A minibinder against a Bacillota phosphoesterase

We began with a helical minibinder of 63 residues, which laid its first helix along the strands and loops near the C-terminus of its target, a phosphoesterase from Bacillota. Its third helix and tail rested on the target alongside.

The starting design was: MSAEERRRQRRQRLEANHILIEWYRLRYAGVPDADEQMARKTGMSVEEFKRKYKEFHKLLLSL

The target was: MKIGVMSDSHGNLKAVKQAVEEMGPVDVIIHLGDYVEDALYLRTITNAPVHILKGNLDSFADQGSMSLETTLGGFRVFACHGHKHGVKNDLHHLYYAGLEKSAQVILYGHTHHAYIEDDGQVLLMNPGSVGAPRLDDPASYGLITIEKGEIEAKIIPLWND

A model of the two together, with the target as the first chain:
């Protein structure tokens, strides 16, 4: 099972299209918010189902949810944009919120900074910003693979010439 | 391959992923000797570093 993860595209549809073309076929894509409209565009250019989260800049969006709790490939996933969990300060609130939901995978965005932590109990990932990276950060997205009951997360940077 | 060896390989790939992101970060920030800094940090020639991590980037897309 292969999962695409994007966040914080901020209207950069060229970057969204580049990421989708580069990742190739996947079983599902999760867009973590900012902007919901970019995730709706994403649905028009992929055959994969797309889960859409609302970010802090998506207050007027008609589609998307504030959080996602689902099971993918036998792993419980908790996903959110992260702005309601103080992720710009630290990850403790988010981590324990995920544990309360029995999450084995926690996905968040908002910081525009790619990050993976795997403590053997929980896999935590921010895919970075696909469309609006911070200074000193590359544009990026995440890939998650689940094979034979094992899970692995990866950050894929995009080249900007 | 054992479960332990698979976990070891995943940890090694995660470490390489962090190195790949750091390399992109330096280049994206416009650091002029980014390749040299990363080669020195990893104990490789510049040519070996660039070849290995370009191949690793392609590997991530195929996994």
């Amino acid at each position: 099972m292969k999962i695409g993860v994007m966040s914080d595209s901020h209207g950069n549809l060229k970057a969204v299209k580049q990421a989708v073309e580069e990742m190739g076929p996947v079983d599902v894509i999760i867009h973590l918010g900012d902007y919901v409209e970019d995730a709706l565009y994403l649905r028009t250019i992929t055959n994969a189902p797309v889960h859409i989260l609302k970010g802090n800049l998506d207050s007027f969006a008609d589609q998307g949810s504030m959080s996602l709790e689902t099971t993918l490939g036998g792993f419980r996933v908790f996903a959110c944009h992260g702005h309601k969990h103080g992720v710009k300060n630290d990850l403790h609130h988010l981590y324990y919120a995920g544990l309360e939901k029995s999450a084995q995978v926690i996905l968040y965005g908002h910081t525009h900074h790619a990050y993976i932590e795997d403590d053997g109990q929980v896999l935590l990932m921010n895919p970075g910003s696909v469309g609006a990276p911070r200074l000193d950060d590359p544009a990026s997205y995440g890939l998650i693979t689940i094979e034979k009951g094992e899970i692995e997360a990866k950050i894929i940077p995009l080249w900007n010439d | 391959m054992s479960a332990e060896e698979r976990r070891r390989q995943r940890r090694q790939r995660l470490e390489a992923n962090h190195i790949l992101i750091e390399w992109y970060r330096l280049r994206y920030a416009g650091v002029p000797d980014a390749d040299e800094q990363m080669a020195r940090k990893t104990g490789m020639s510049v040519e070996e570093f660039k070849r290995k991590y370009k191949e690793f980037h392609k590997l991530l897309l195929s996994l």

Near the start of the first helix, the binder's R6 and R10 formed salt bridges with target E150, and its R13 with target E152. In the middle, binder N17 hydrogen-bonded to the backbone of target I155, while binder L20, I21 and Y24 gathered around target P157. At the far end, binder R25 paired with target D137. Binder H57, on the third helix, also met target P157, and the leucines of the tail lay around target K154 and I156.

Every structure and every shift in binding described here was a computed prediction, and none was measured. Each candidate was made from the best design so far, the template, and compared with it; all changes were to the binder.

1. The first candidate, R27K/H57R/L61P, ranked far lower than the starting design. Binder R27 had touched target W159, H57 had hydrogen-bonded to the backbone of target P157, and L61 had lain against target E22 and I156 while its backbone bonded to target K2. The candidate could not be placed reliably. Proline may have bent the tail unfavorably, but we could not separate the three changes, and the template stayed.

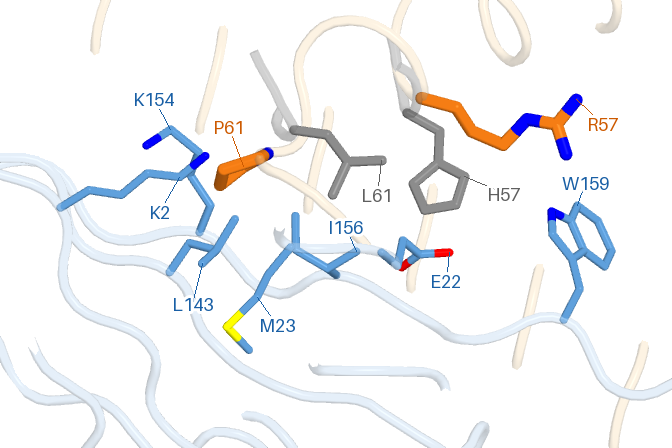
L61P and H57R are laid onto the template's pose near target K2, E22, I156 and W159, with old side chains gray, new ones orange and target residues blue. Each close-up shows one of several predicted models, with close polar atoms joined by dashes; the text counts only contacts that most of the models share.

2. With E15R/Y24G/R27K, predicted binding was much weaker. Binder E15 had made no steady contact and R27 had leaned on target W159, but Y24 had spread across target P138, P157, L158 and W159. No dependable pose emerged. Glycine removes the ring and tends to loosen helices, which made Y24G the likeliest culprit, though it was not tested alone.

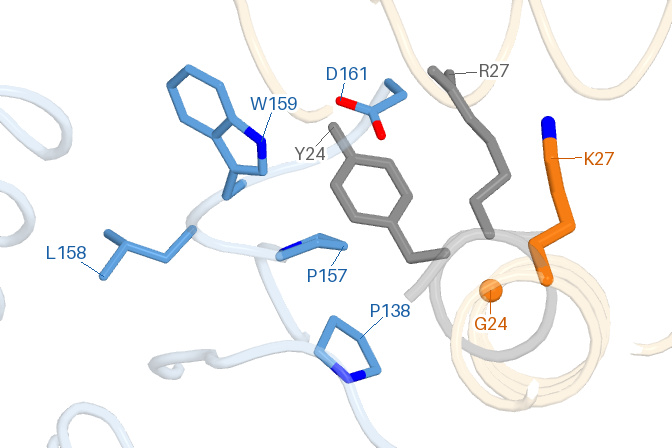
Y24G and R27K appear with target P138, P157, L158 and W159.

3. The single change N17Q gave a candidate predicted to bind far worse. The asparagine had sat against target I155 and hydrogen-bonded to its backbone; with glutamine, the binder's placement became uncertain. Both side chains end in an amide, so the extra methylene probably carried that group past the spot where it fitted.

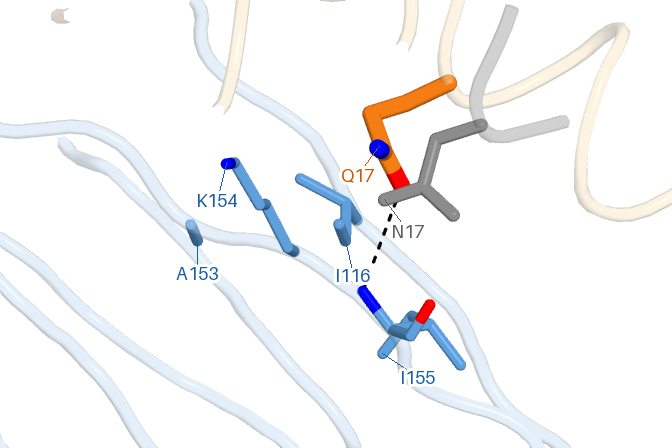
N17Q is shown beside target I116, A153, K154 and I155.

4. Next came L20D/I21S/L60F, which ranked far below the template. Binder L20 had covered target P157, I21 target I155 and P157, and L60 target K154 and I156. There was no trustworthy new interface to inspect. Putting a charge and a small polar group over nonpolar surface plausibly hurt, although the bulkier phenylalanine may also have contributed.

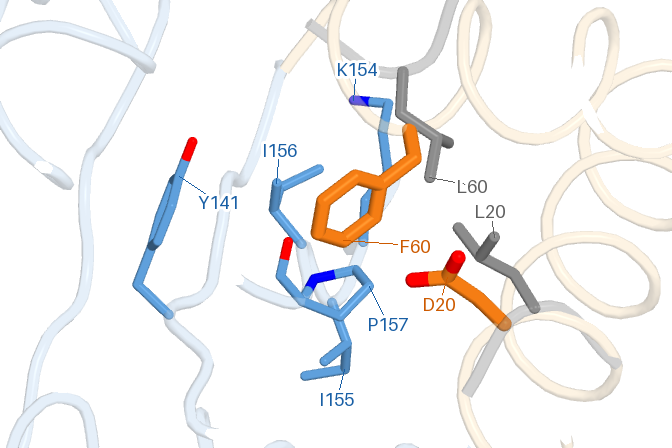
L60F and L20D are overlaid on the template's pose near target K154, I155, I156 and P157.

5. For R6N/R25K/L60D, predicted binding was far weaker. Binder R6 and R25 had formed salt bridges with target E150 and D137, respectively, and L60 had supplied nonpolar contact in the tail. The candidate found no convincing position. Lysine kept its site positive, but asparagine gave up a charge and aspartate introduced one where leucine had met target I156; any of the three could have mattered.

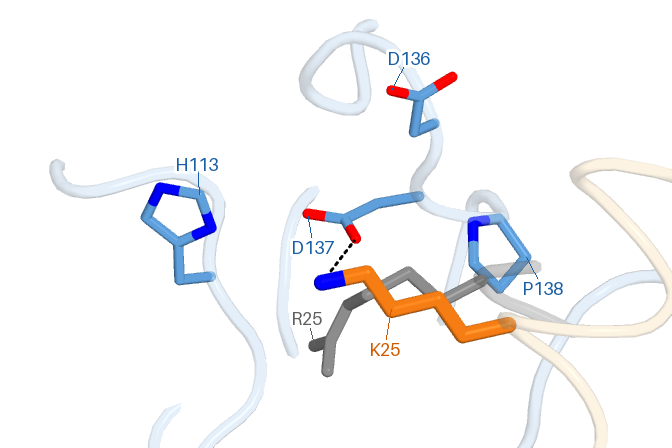
R25K is drawn with target H113, D136, D137 and P138.

6. R13H, on its own, ranked lower. The arginine's salt bridge with target E152 became a hydrogen bond from histidine. A shorter, mostly neutral side chain was presumably a poorer partner for the carboxylate in this pose. The starting design was still our template.

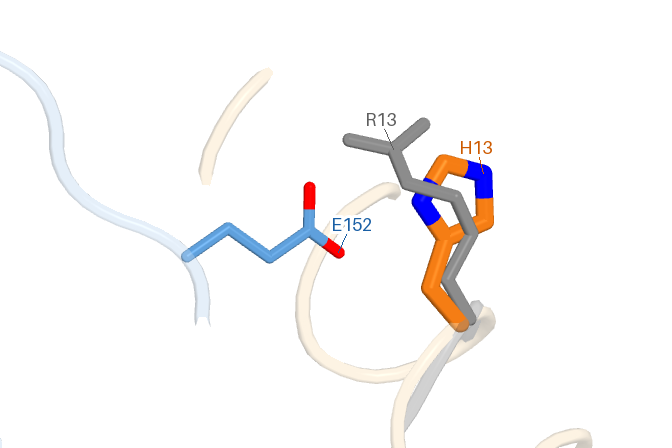
R13H is shown next to target E152.

7. With Y28A, predicted binding was stronger. The tyrosine had rested on target D137 and P138, whereas alanine touched only D137. Elsewhere, binder R25 gained a hydrogen bond to the backbone of target A114, H57 reached target W159, and the backbone of L63 bonded to target K2. Removing the ring seemingly let the binder settle more closely. This candidate became the template.

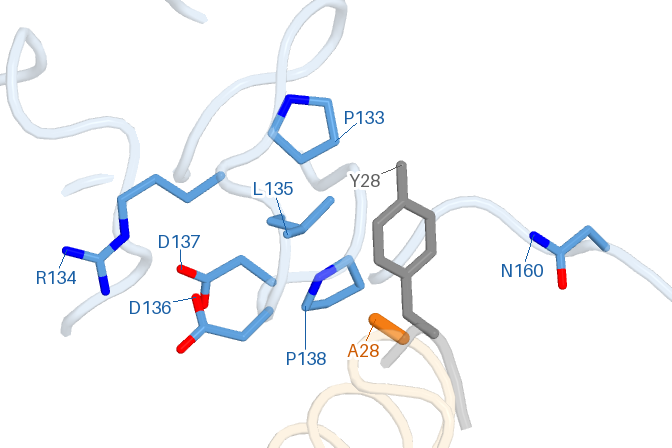
Y28A appears beside the target loop that includes D136, D137 and P138.

8. The candidate R6H/R13Y/H57W was predicted to bind much worse than that template. It removed the arginines that had paired with target E150 and E152, and put a larger ring where histidine had bonded to the backbone of target P157. With its pose unresolved, lost charge and crowding both remained possible explanations.

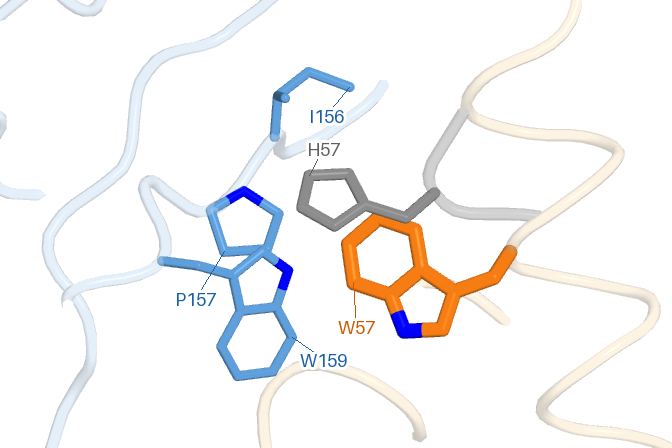
H57W is drawn with target I156, P157 and W159.

9. L14Y/H57F/S62F ranked far lower. Binder L14 had touched target I116, H57 had met target P157 and W159, and S62 had lacked a steady partner. No reliable arrangement was found. Phenylalanine cannot make the histidine's side-chain hydrogen bond, and the added bulk may have been hard to accommodate, but no single change could be blamed.

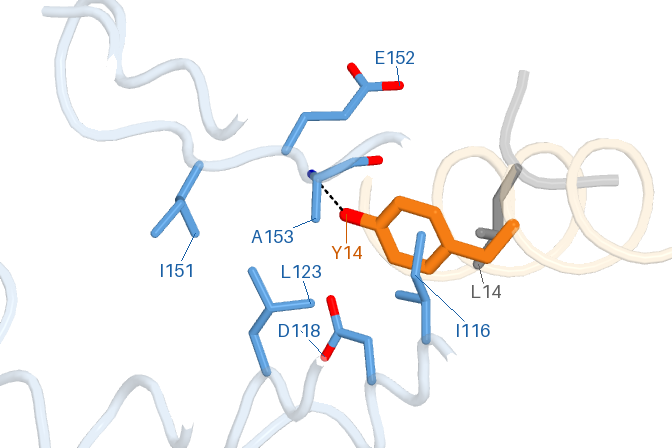
L14Y is shown among target I116, D118, L123 and A153.

10. I21M left predicted binding essentially unchanged. Methionine kept the contacts with target I155 and P157 and also reached target P138, while binder R25 lost a hydrogen bond it had been making to target H113. The gain and loss may have cancelled. The site tolerated another nonpolar side chain, but the template kept isoleucine.

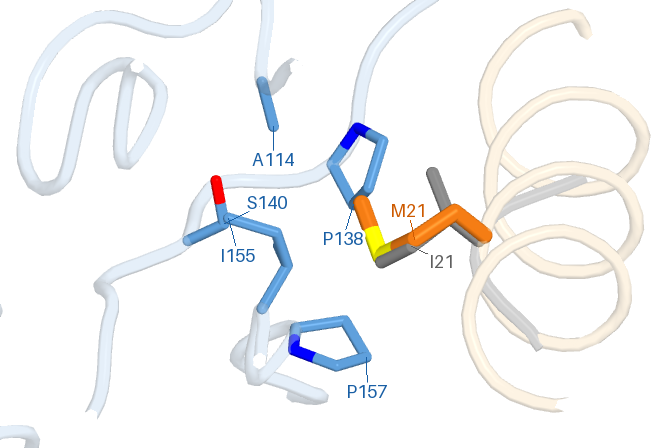
I21M appears with target A114, P138, I155 and P157.

11. After R10Y/N17L/R25H, predicted binding was much weaker. Binder R10 had paired with target E150, N17 had bonded to the backbone of target I155, and R25 had linked target H113, A114 and D137. The candidate had no well-defined pose. Two positive charges and an amide had gone together, so polar attachment probably suffered along the whole helix.

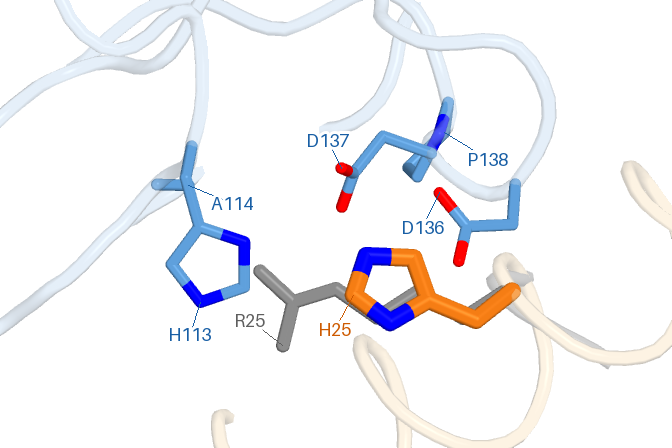
R25H is laid onto the template's pose near target H113, A114 and D137.

12. N17Q returned, now on the template carrying Y28A, and ranked far lower. Once more, a pose with asparagine bonded to the backbone of target I155 gave way to an uncertain one. Seeing this in two backgrounds supported the inference that side-chain length mattered here.

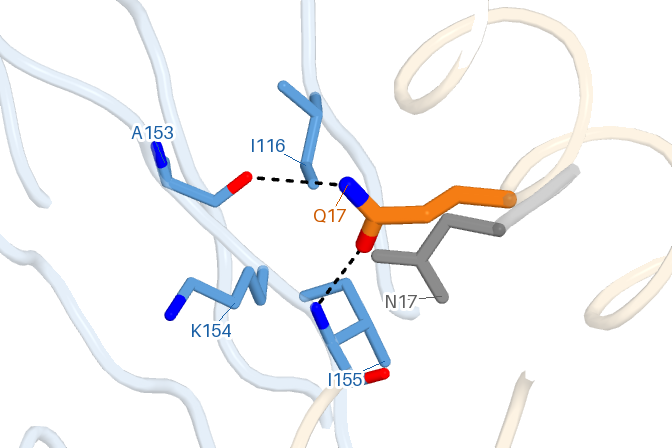
N17Q is drawn with target I116, A153, K154 and I155.

13. The candidate A3R/H57R/L59A was predicted to bind better. Binder R57 kept the histidine's hydrogen bond and contact with target P157, gave up target W159, and added a salt bridge with target E22. Binder R3 only grazed target E150, and position 59 had no steady contact before or after. The new salt bridge was a plausible cause, though it was not isolated, and H57R had also been part of candidate 1. All three changes entered the template.

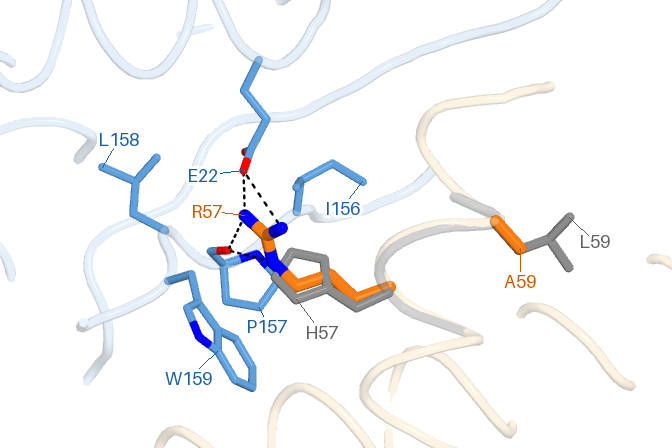
H57R and L59A are shown with target E22, I156, P157 and W159.

14. On this template, R13H made predicted binding far weaker. Histidine touched and hydrogen-bonded to target E152, but the salt bridge was gone, as in candidate 6. The contacts did not explain why the cost was larger this time, and the template kept arginine.

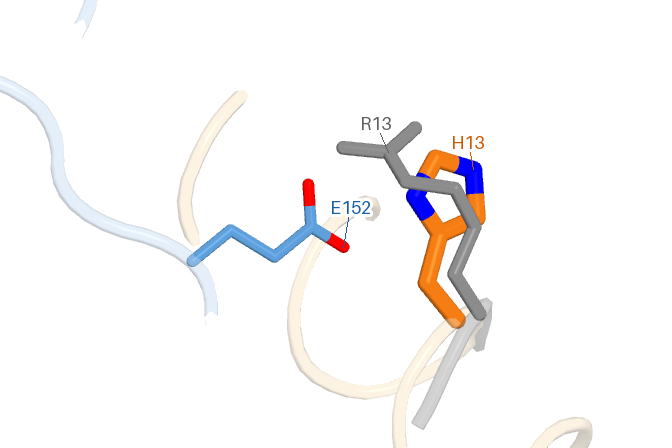
R13H appears beside target E152.

15. The combination R13H/R27K/L61P ranked higher, and the pose shifted. Binder H13 now lay against target E152 and K154, hydrogen-bonding to E152 and to the backbone of target A153. K27 touched target W159, which the template's R27 had no longer held steadily. P61 rested on target T145, leaving behind the leucine's contacts with target K2, E22 and I156. Binder R10 left target E150 and E152 for a salt bridge with target D118, L14 gained target E117, N17 gained target K154, and I21 lost target P157. Each change had appeared in a lower-ranking candidate before, so the benefit evidently depended on context; perhaps the shifted pose let histidine make up for the missing charge. All three were carried forward.

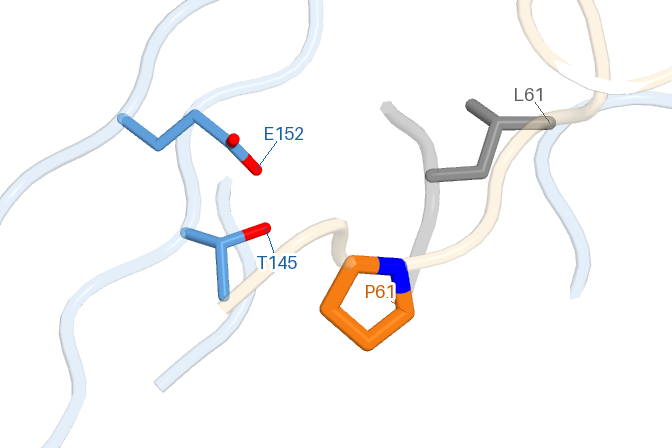
L61P is shown near target T145 and E152, with the old binder laid onto the new pose.

16. F56Y ranked about level with the new template. Either residue lay against target K154 and bonded to it through the binder's backbone, so the hydroxyl added no evident partner. Elsewhere, binder R57 gained contact with target I156, the tail rearranged its contacts with target K2 and K154, and H13 lost its bond to target A153. The template retained phenylalanine.

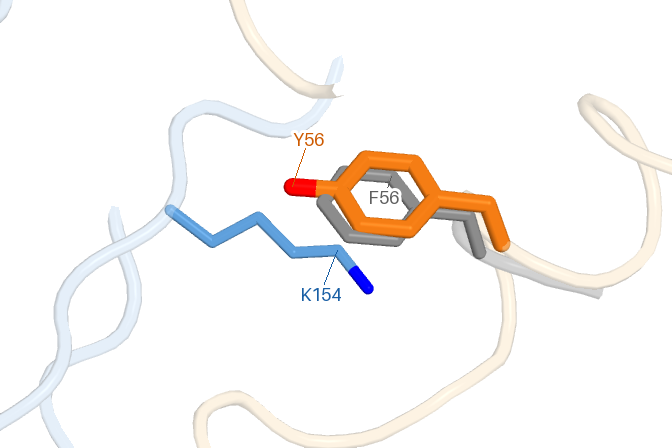
F56Y is drawn beside target K154.

17. With R25K/R57P/K58R, the binder was predicted to bind far worse. K25 kept the salt bridge with target D137 and touched target P138, but lacked the arginine's hydrogen bonds to target H113 and A114. P57 touched target I156 in place of the bonds to target E22 and P157, and R58 merely brushed target K154, where the lysine's backbone had bonded. The pose moved, and the first helix lost contacts at binder L14, H18 and A28. Lost polar bonds and a proline within a helix were both likely contributors, and the template stayed.

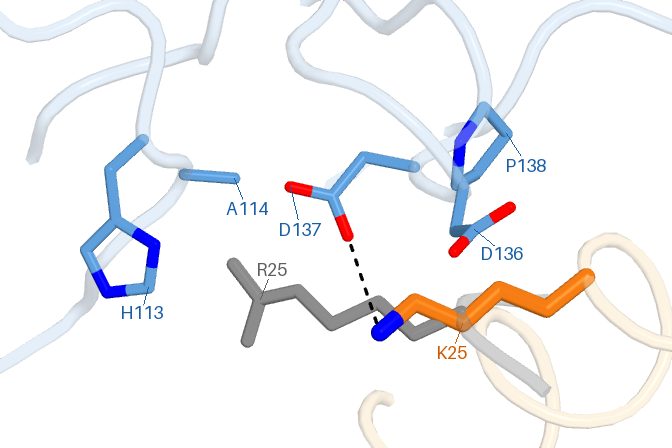
R25K appears with target H113, A114, D137 and P138.

The best design overall was candidate 15, which carried A3R/R13H/R27K/Y28A/H57R/L59A/L61P. It ranked far higher than the starting design, and its interface was predicted with confidence.

Its sequence was: MSREERRRQRRQHLEANHILIEWYRLKAAGVPDADEQMARKTGMSVEEFKRKYKEFRKALPSL

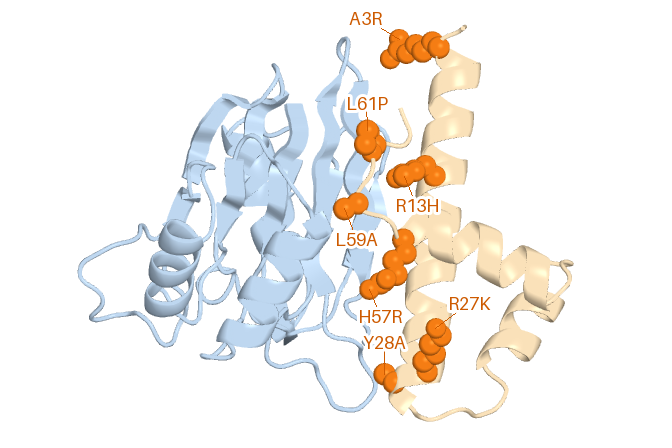
The whole final complex is shown with the target pale blue, the binder pale orange and the side chains that differ from the start as orange spheres.

So what did this target want? The predictions favored a helix with a nonpolar middle and well-placed polar groups. Binder L14, L20 and I21 covered target I116, P157 and I155, respectively, and the ring of Y24 spanned target P138, P157 and W159. Asparagine suited position 17, against the backbone of target I155, and small alanine was preferred to tyrosine at 28. Arginines at binder positions 6, 10, 25 and 57 met the surrounding target acids E150, D118, D137 and E22, with those at 25 and 57 also bonding to target backbone. Position 13 favored arginine when changed alone, and histidine was accepted only alongside K27 and P61, in a pose where the binder's C-terminal backbone bonded to target K2, E152 and K154.

The clearest thing the predictions disfavored was lengthening N17 to glutamine. Less certainly, because the changes came in groups, they argued against glycine at 24, polar residues at 20 and 21, stripping the arginines, and phenylalanine, tryptophan or proline at 57.